Substitutions in an antibody Fv modelled against toxin HicA

The target is toxin HicA from Bacillota: MSQWAKLLARIHNNPKTVTFDELDNILQRAGYERRQPRSGSSHYVYTKGTRILTVPKHSPYVKESYVKAALRVLEEEGNES

The starting Fv, numbered sequentially along each of its VH and VL chains, is: VH: EVQLVQSGAEVKKPGASVKVSCKASGYTFTDYYIHWVRQAPGQGLEWIGYIDADDGETTYRRKFQGRVTMTADTSTSTVYMELSSLRSEDTAVYYCARTDNPLKPLGGFAYWGQGTLVTVSS VL: DVQVTQSPSSLSASVGDRVTITCRSSQSIDDGDGYLTLSWYLHKPGKAPQLLIYETKRLDSGVPDRFSGSGSGTDFTLTISSLQPEDFATYYCQQSDDTSITFGQGTKVEIK

This is the structural model for those sequences.
């Protein structure tokens, strides 16, 4: 099992304890480019073609609903290809 | 099952203020931004701004800076938009709206309130 | 603010016609300064706007596939492949950057 698949499995099992760095890693490995916040905001913007995601920075963990929403987007993308 | 239910129509005089409510149900209120959009008679849609229901942070279109205030009450799952120093050109239907995904706060608005007519007349 | 211009402002069409509406922005959707996203709405008097297309080409849930979106850069198109009676309405594009949202001025599609 690749480290990617292992990370995804961990996040699916434990969505409440996902760090920003872990979510960032997943999004970038899924082909998203992280963009600089326009005004140094607490959010990062991720783009992949016409897709855009806005992820608030939060410590120590990203909000569970954001983790689940990101996974849903990635699942939908997998079904499209 | 996502619903945004707005307060009723208002008639105001120039110079007054109006406060429109938008009560959310069917989802976790604090996960999403709420946007406000209006349409004056015979005109197109005009975006006013948004509020993050989690922390109350707001972004307003420059045209409305200084006249609009948005607040959120998590105990009632309700967002309020107050517009002050009303003029006749503020006569419009005001909508609250929400996107389909918390990570797409500026994407397409999949959910809308029913609209609130605010009439400003002398 | 990004400025957004729709054309035409209005059009007359018959049921079954192919209808094309364009939306042109003053700023490219991916110009390195921020990412712009584009959506399309249908709006009828007395009703809330209805989302049709988001992220340029993606259909919202329940939207019939006679609607399609395309475009890149500054030029975007909504196409209705075969106009139905319920499609007579005003159509709006919406562009967003990470701080603001702008709607086009609208395109009214009327029965011929």

All structures and changes in binding are computational predictions, and none is confirmed by measurement.

(1) The predicted effect of VL Y35R is stronger binding than in the starting design. In CDR-L1, the tyrosine lies against target Thr47 and Ile52 and hydrogen-bonds to the Gly49 backbone. Arginine instead bonds to the target Gln36 backbone and rests on Arg38 and Val45. These contacts apparently outweigh both the like charge of Arg38 and the loss of a salt bridge between VL Asp30 and target Arg35. This variant becomes the parent for subsequent substitutions.

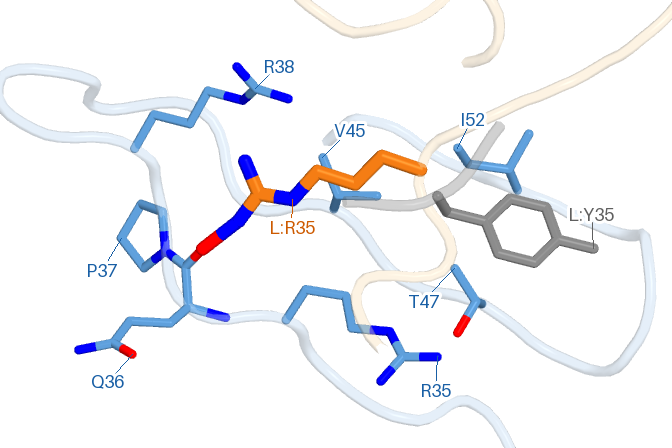
VL Y35R near target Gln36, Arg38, Val45, Thr47 and Ile52, with the old side chain gray, the new one orange and target residues blue. In every panel, a dashed line is a polar contact in that particular model; the discussion ignores those that don't recur across predictions.

(2) For VL R35E/E55T, predicted affinity is sharply down. The substitutions reverse the charge beside target Arg38 and shorten VL Glu55, a CDR-L2 residue that touches target Arg51 and hydrogen-bonds to Thr50 and the Ile52 backbone. The variant cannot be placed reliably on HicA, so the contributions remain unresolved. The parent is kept.

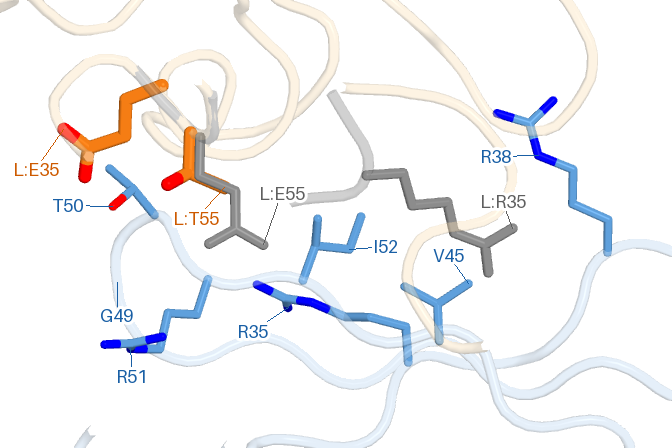
VL R35E/E55T overlaid on the parent's pose, with target Arg38, Val45, Thr50, Arg51 and Ile52.

(3) The VH Y33D/N101D variant is expected to bind far less tightly than the parent. VH Tyr33 in CDR-H1 hydrogen-bonds to target His43, while VH Asn101 in CDR-H3 grazes Ala69 and Val73 on the target helix. A carboxylate may be costly beside these nonpolar residues, but there is no dependable model of the complex, and neither substitution is carried forward.

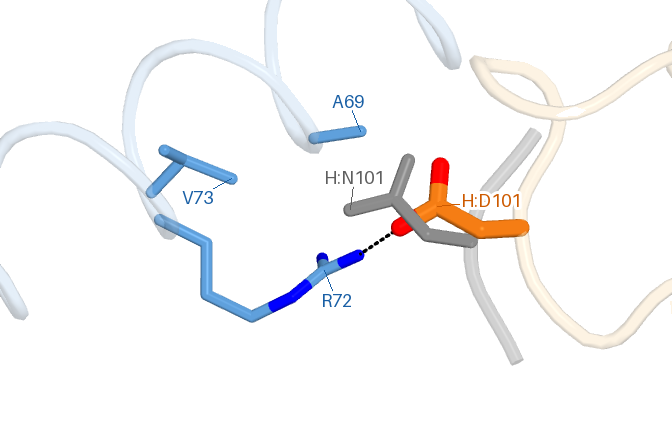
VH N101D beside target Ala69, Arg72 and Val73.

(4) Computed binding strength for VH D31K/VL R58Y is much lower than for the parent, which is retained. VH Asp31 in CDR-H1 forms a salt bridge with target Lys63 and a hydrogen bond with Ser65, and VL Arg58 in CDR-L2 contacts target Thr50 and Arg51. The new lysine would plausibly repel Lys63, although the variant's binding mode is uncertain and the tyrosine may also contribute.

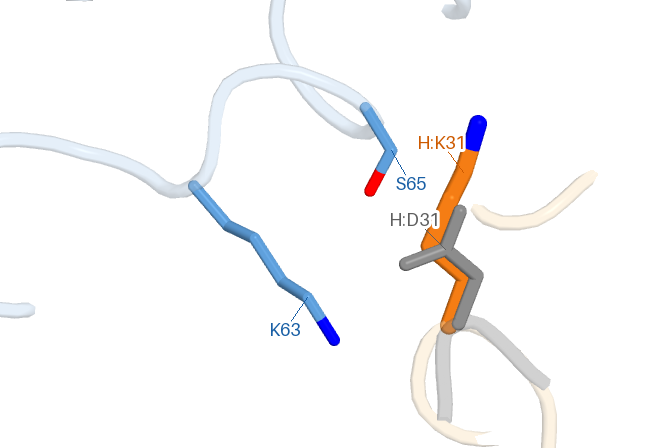
VH D31K superimposed on the parent's pose, with target Lys63 and Ser65.

(5) Against the parent, VL E55F is predicted to lose on binding by a wide margin. Phenylalanine lies against target Ile52, but the glutamate's hydrogen bonds disappear and the Fv shifts. VH Asp31 and Asp54 lose their salt bridges to target Lys63, which pairs with VH Asp52 instead. The polar contacts of VL Glu55 may therefore help position the whole Fv, and it stays.

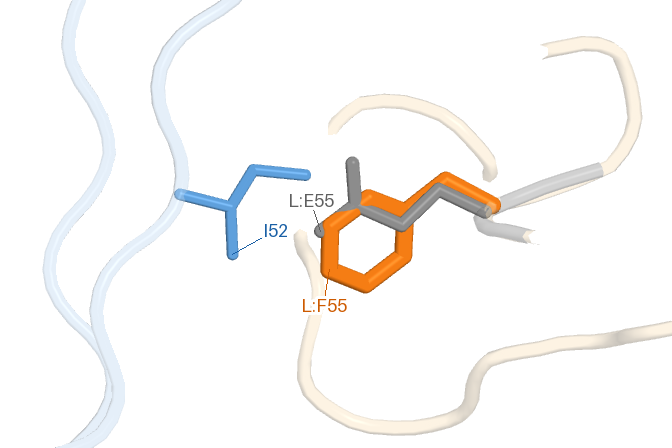
VL E55F beside target Ile52, with the parent laid onto the variant's pose.

(6) The predicted effect of VH Y33V/VL K57D is that binding gets stronger. Valine gives up the hydrogen bond to target His43 and finds no lasting contact. In CDR-L2, a lysine that only brushes target Thr50 becomes an aspartate that forms a salt bridge with Arg51, and the VL Glu55 backbone also gains a hydrogen bond to that arginine. Better charge matching is a plausible cause, though neither substitution is tested alone. Both enter the parent.

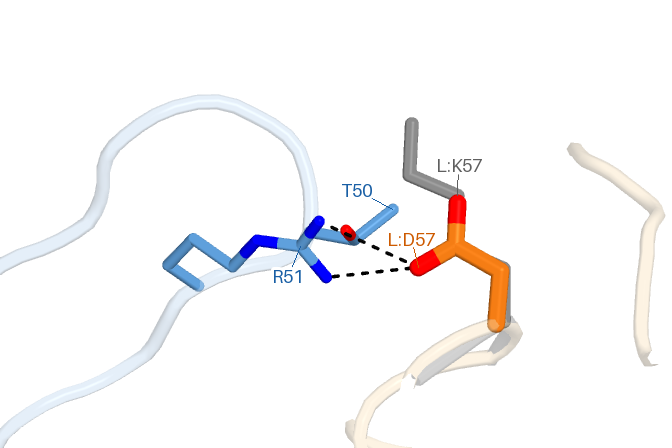
VL K57D with target Thr50 and Arg51.

(7) For VH P105L/VL R58N, modelled affinity is down, and the parent stands. Leucine in CDR-H3 keeps the proline's contact with target Thr54 and adds His43. VL Arg58, despite its like charge, lies against target Arg51 and in this parent pairs with Glu80. The shorter, neutral asparagine does neither, and VL Glu55 loses its bond to the target Ile52 backbone. The added packing seems insufficient to offset these losses.

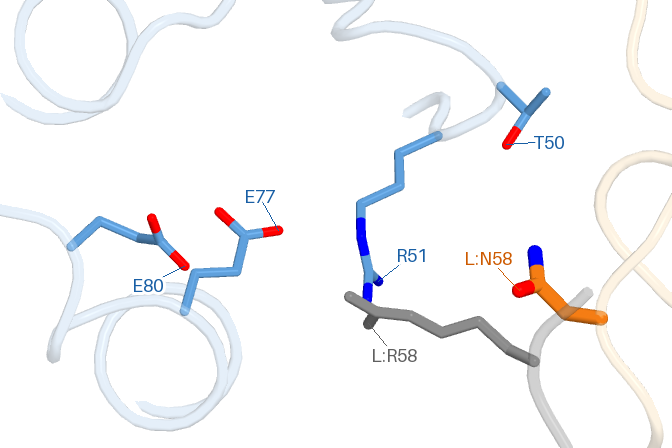
VL R58N with target Thr50, Arg51, Glu77 and Glu80.

(8) The VL T37S/D98L variant is predicted to bind much less tightly than the parent and is set aside. Threonine and serine at VL position 37 both make only marginal contact with target Ile52. In CDR-L3, leucine trades the salt bridge with target Arg38 for nonpolar contact with Val45. VL Arg35 also leaves target Gln36 and Arg38 and meets Thr47, suggesting that VL Asp98 helps the two arginines sit together by offsetting their charge.

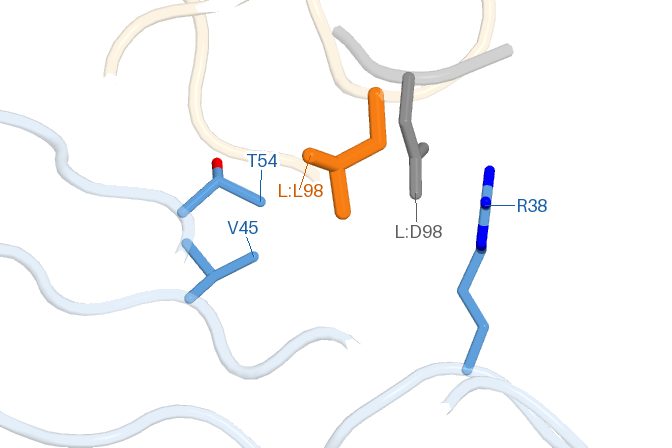
VL D98L with target Arg38, Val45 and Thr54.

(9) Predicted binding strength for VH L106Y/G107I is higher than for the parent. Neither leucine nor tyrosine at position 106 of CDR-H3 contacts HicA consistently. At VH position 107, isoleucine supplies a branched side chain where glycine has none and packs against target Ile52. Covering this hydrophobic strand residue could explain the gain, although an indirect role for the tyrosine is not excluded. The variant becomes the parent.

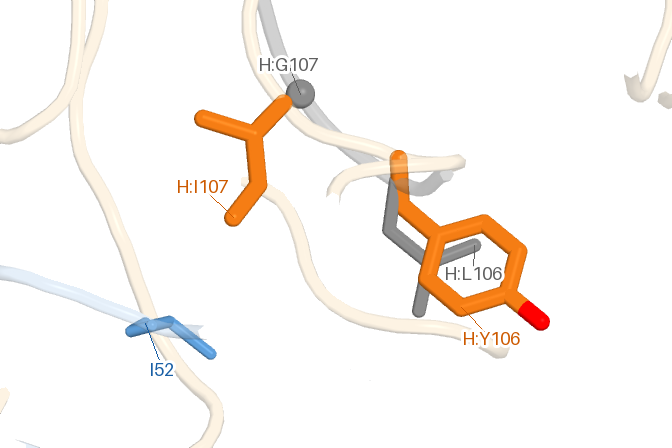
VH L106Y/G107I with target Ile52.

(10) Against the parent, VH N101S/VL R35Y is expected to lose on binding. Serine lacks the hydrogen bond that VH Asn101 now makes to the target Ala69 backbone, and neighboring VH Asp100 loses its backbone bond to target Arg72. The restored VL tyrosine only skims target Thr47 and Ile52, forfeiting Gln36, Arg38 and Val45. New contacts elsewhere, including a bond from VL Thr99 to target Arg38, appear not to compensate. The parent is unchanged.

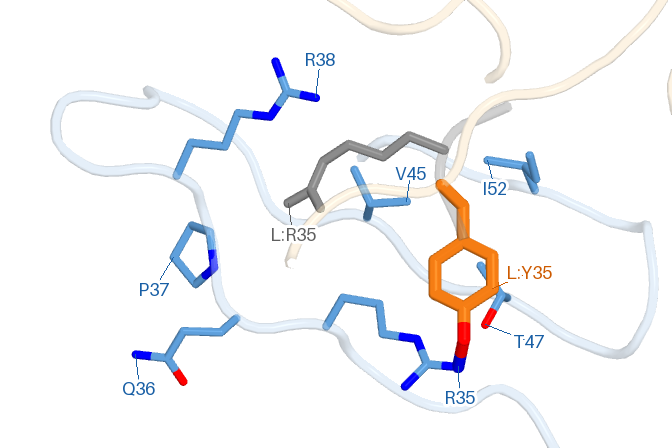
VL R35Y with target Gln36, Arg38, Val45, Thr47 and Ile52.

(11) The predicted effect of VH D31E/L103F is that binding gets much weaker. VH Leu103 in CDR-H3 nestles among target Leu53, Val55, Tyr66, Ala69 and Ala70, between strand and helix, and its backbone pairs with that of Thr54. Phenylalanine may be too bulky here, while the longer glutamate may fit target Lys63 and Ser65 less well. No reliable structure distinguishes these possibilities, and both substitutions are dropped.

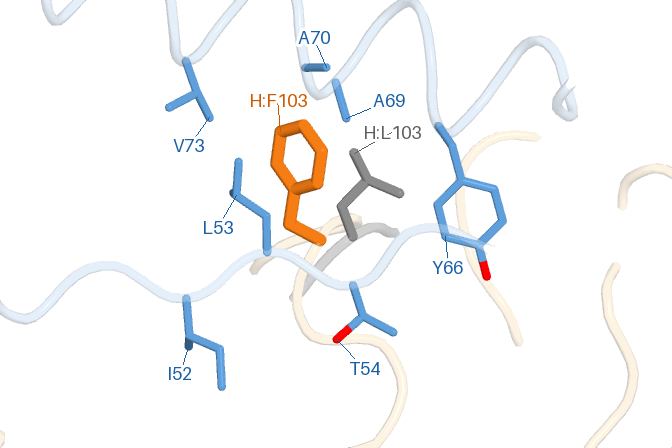
VH L103F among target Leu53, Thr54, Tyr66, Ala69 and Ala70.

(12) For VH T30L/VL D97K, computed affinity falls steeply. The backbone hydrogen bond from VH Thr30 in CDR-H1 to target Lys63 is lost, as is the salt bridge from VL Asp97 in CDR-L3 to target Arg38, which lysine may repel. CDR-H3 also loses contacts with target Ile52, Leu53 and Arg72. The cost cannot be divided between the two sites, and the parent is kept.

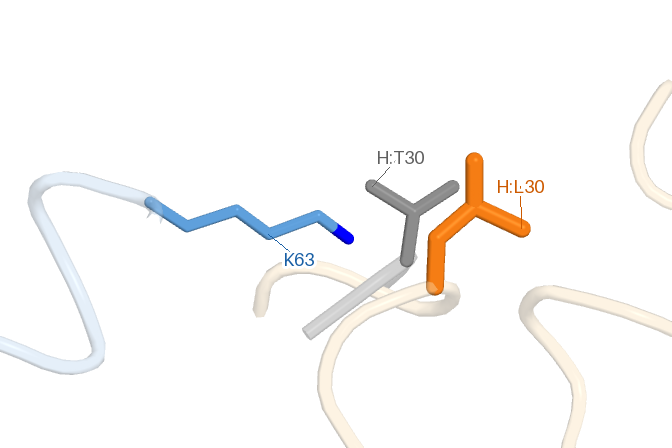
VH T30L beside target Lys63.

(13) The VH D31Q variant is expected to bind far less tightly than the parent. Glutamine still touches target Ser65 but makes neither the hydrogen bond to it nor the salt bridge with Lys63, and VH Thr30 loses its own bond to that lysine. This single substitution suggests that a short, negatively charged side chain anchors CDR-H1. The aspartate is retained.

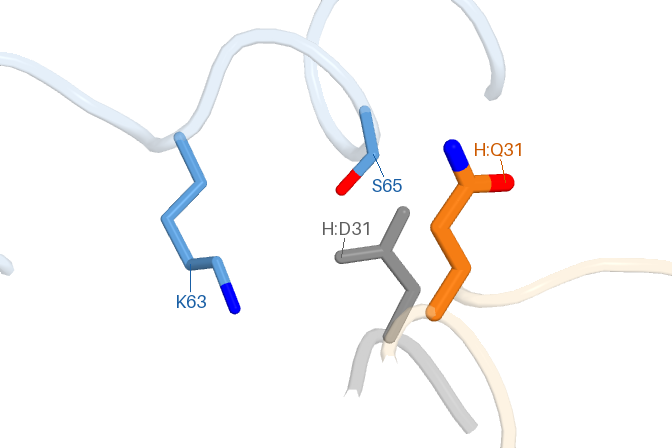
VH D31Q with target Lys63 and Ser65.

(14) Modelled binding strength for VL D57Y/R58D is far lower than for the parent, which stands. Tyrosine rests on target Thr50, and the salt bridge with Arg51 passes to the new VL Asp58. That aspartate, however, replaces an arginine paired with target Glu76 and Glu80 and brings a like charge close to Glu80. Hydrogen bonds from VH Lys104, VL Arg35 and VL Glu55 are also lost. The exact placement of charges in CDR-L2 thus appears to matter.

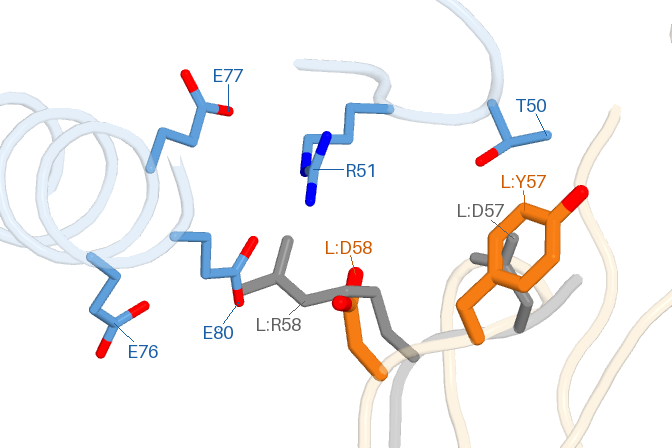
VL D57Y/R58D with target Thr50, Arg51, Glu76 and Glu80.

(15) Against the parent, VH N101R/P105A is predicted to lose heavily on binding. The asparagine bonds to the target Ala69 backbone, and the proline lies on target Thr54. Arginine could crowd the helix or repel target Arg72, and alanine could loosen CDR-H3. Both ideas are conjecture because no trustworthy complex emerges, and neither substitution is adopted.

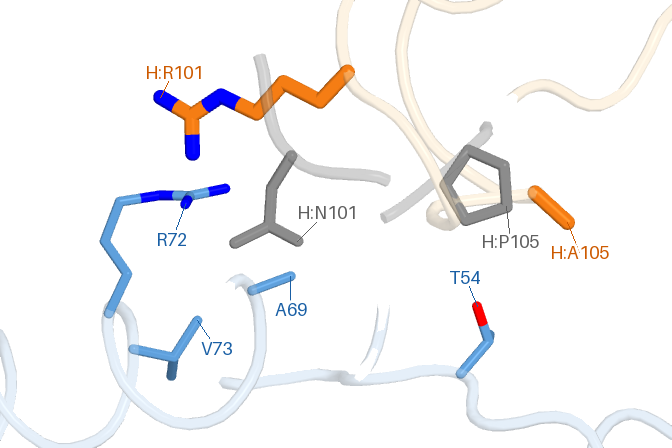
VH N101R/P105A with target Thr54, Ala69, Arg72 and Val73.

(16) The predicted effect of VL E55L is that binding gets much weaker. VL Glu55 bonds through its backbone to target Thr50 and Arg51, and through its side chain to the Ile52 backbone. Leucine cannot make that side-chain bond, and the variant has no well-defined placement on HicA. Together with VL E55F, this suggests that hydrophobic bulk cannot replace the glutamate, which is kept.

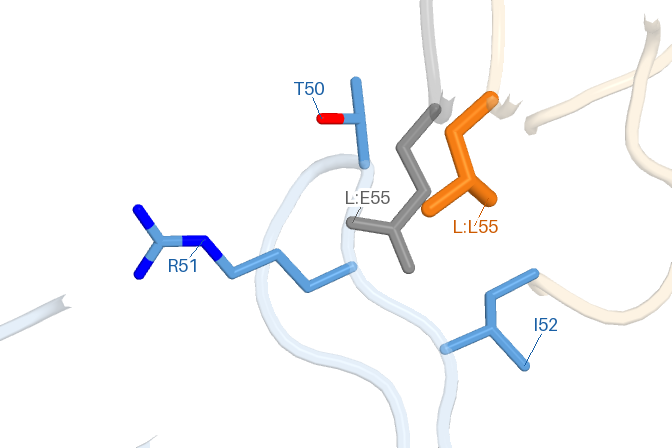
VL E55L with target Thr50, Arg51 and Ile52.

The best design overall is variant 9, which carries VH Y33V/L106Y/G107I and VL Y35R/K57D and is predicted to bind far more strongly than the starting Fv: VH: EVQLVQSGAEVKKPGASVKVSCKASGYTFTDYVIHWVRQAPGQGLEWIGYIDADDGETTYRRKFQGRVTMTADTSTSTVYMELSSLRSEDTAVYYCARTDNPLKPYIGFAYWGQGTLVTVSS VL: DVQVTQSPSSLSASVGDRVTITCRSSQSIDDGDGRLTLSWYLHKPGKAPQLLIYETDRLDSGVPDRFSGSGSGTDFTLTISSLQPEDFATYYCQQSDDTSITFGQGTKVEIK

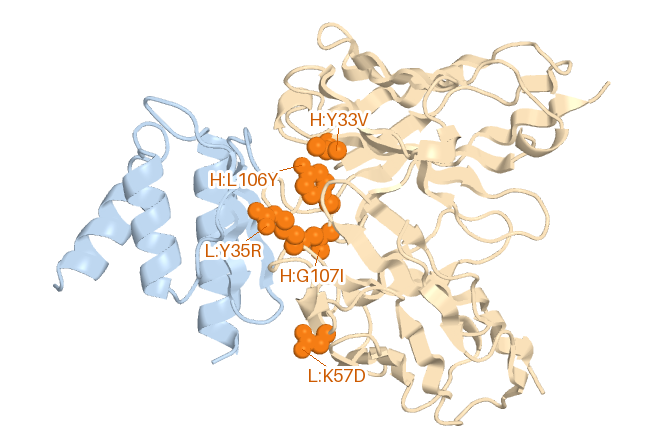
The final complex, with HicA pale blue, the Fv pale orange and side chains that differ from the start as orange spheres.

The predictions favor a binder that covers the nonpolar surface of HicA with CDR-H3 and matches the surrounding charges. Leucine at VH 103 fits between strand and helix, flanked by VH Pro102 and Pro105, while VH Ile107 covers target Ile52 and the neutral amide of VH Asn101 bonds to the helix backbone. Aspartates meet the basic residues: VH Asp31 and Asp54 at target Lys63, VL Asp97 and Asp98 at target Arg38, and VL Asp57 at target Arg51. Glutamate is preferred at VL 55, where it reaches the target backbone. Arginine is preferred at VL 35, facing target Gln36 and Val45, and at VL 58, facing target Glu76 and Glu80.

Single substitutions argue most directly against neutralizing VH Asp31 or making VL Glu55 hydrophobic. Paired substitutions also disfavor, less conclusively, removing the CDR-L3 aspartates or VL Arg58, placing a charge at VH 101, and enlarging VH Leu103.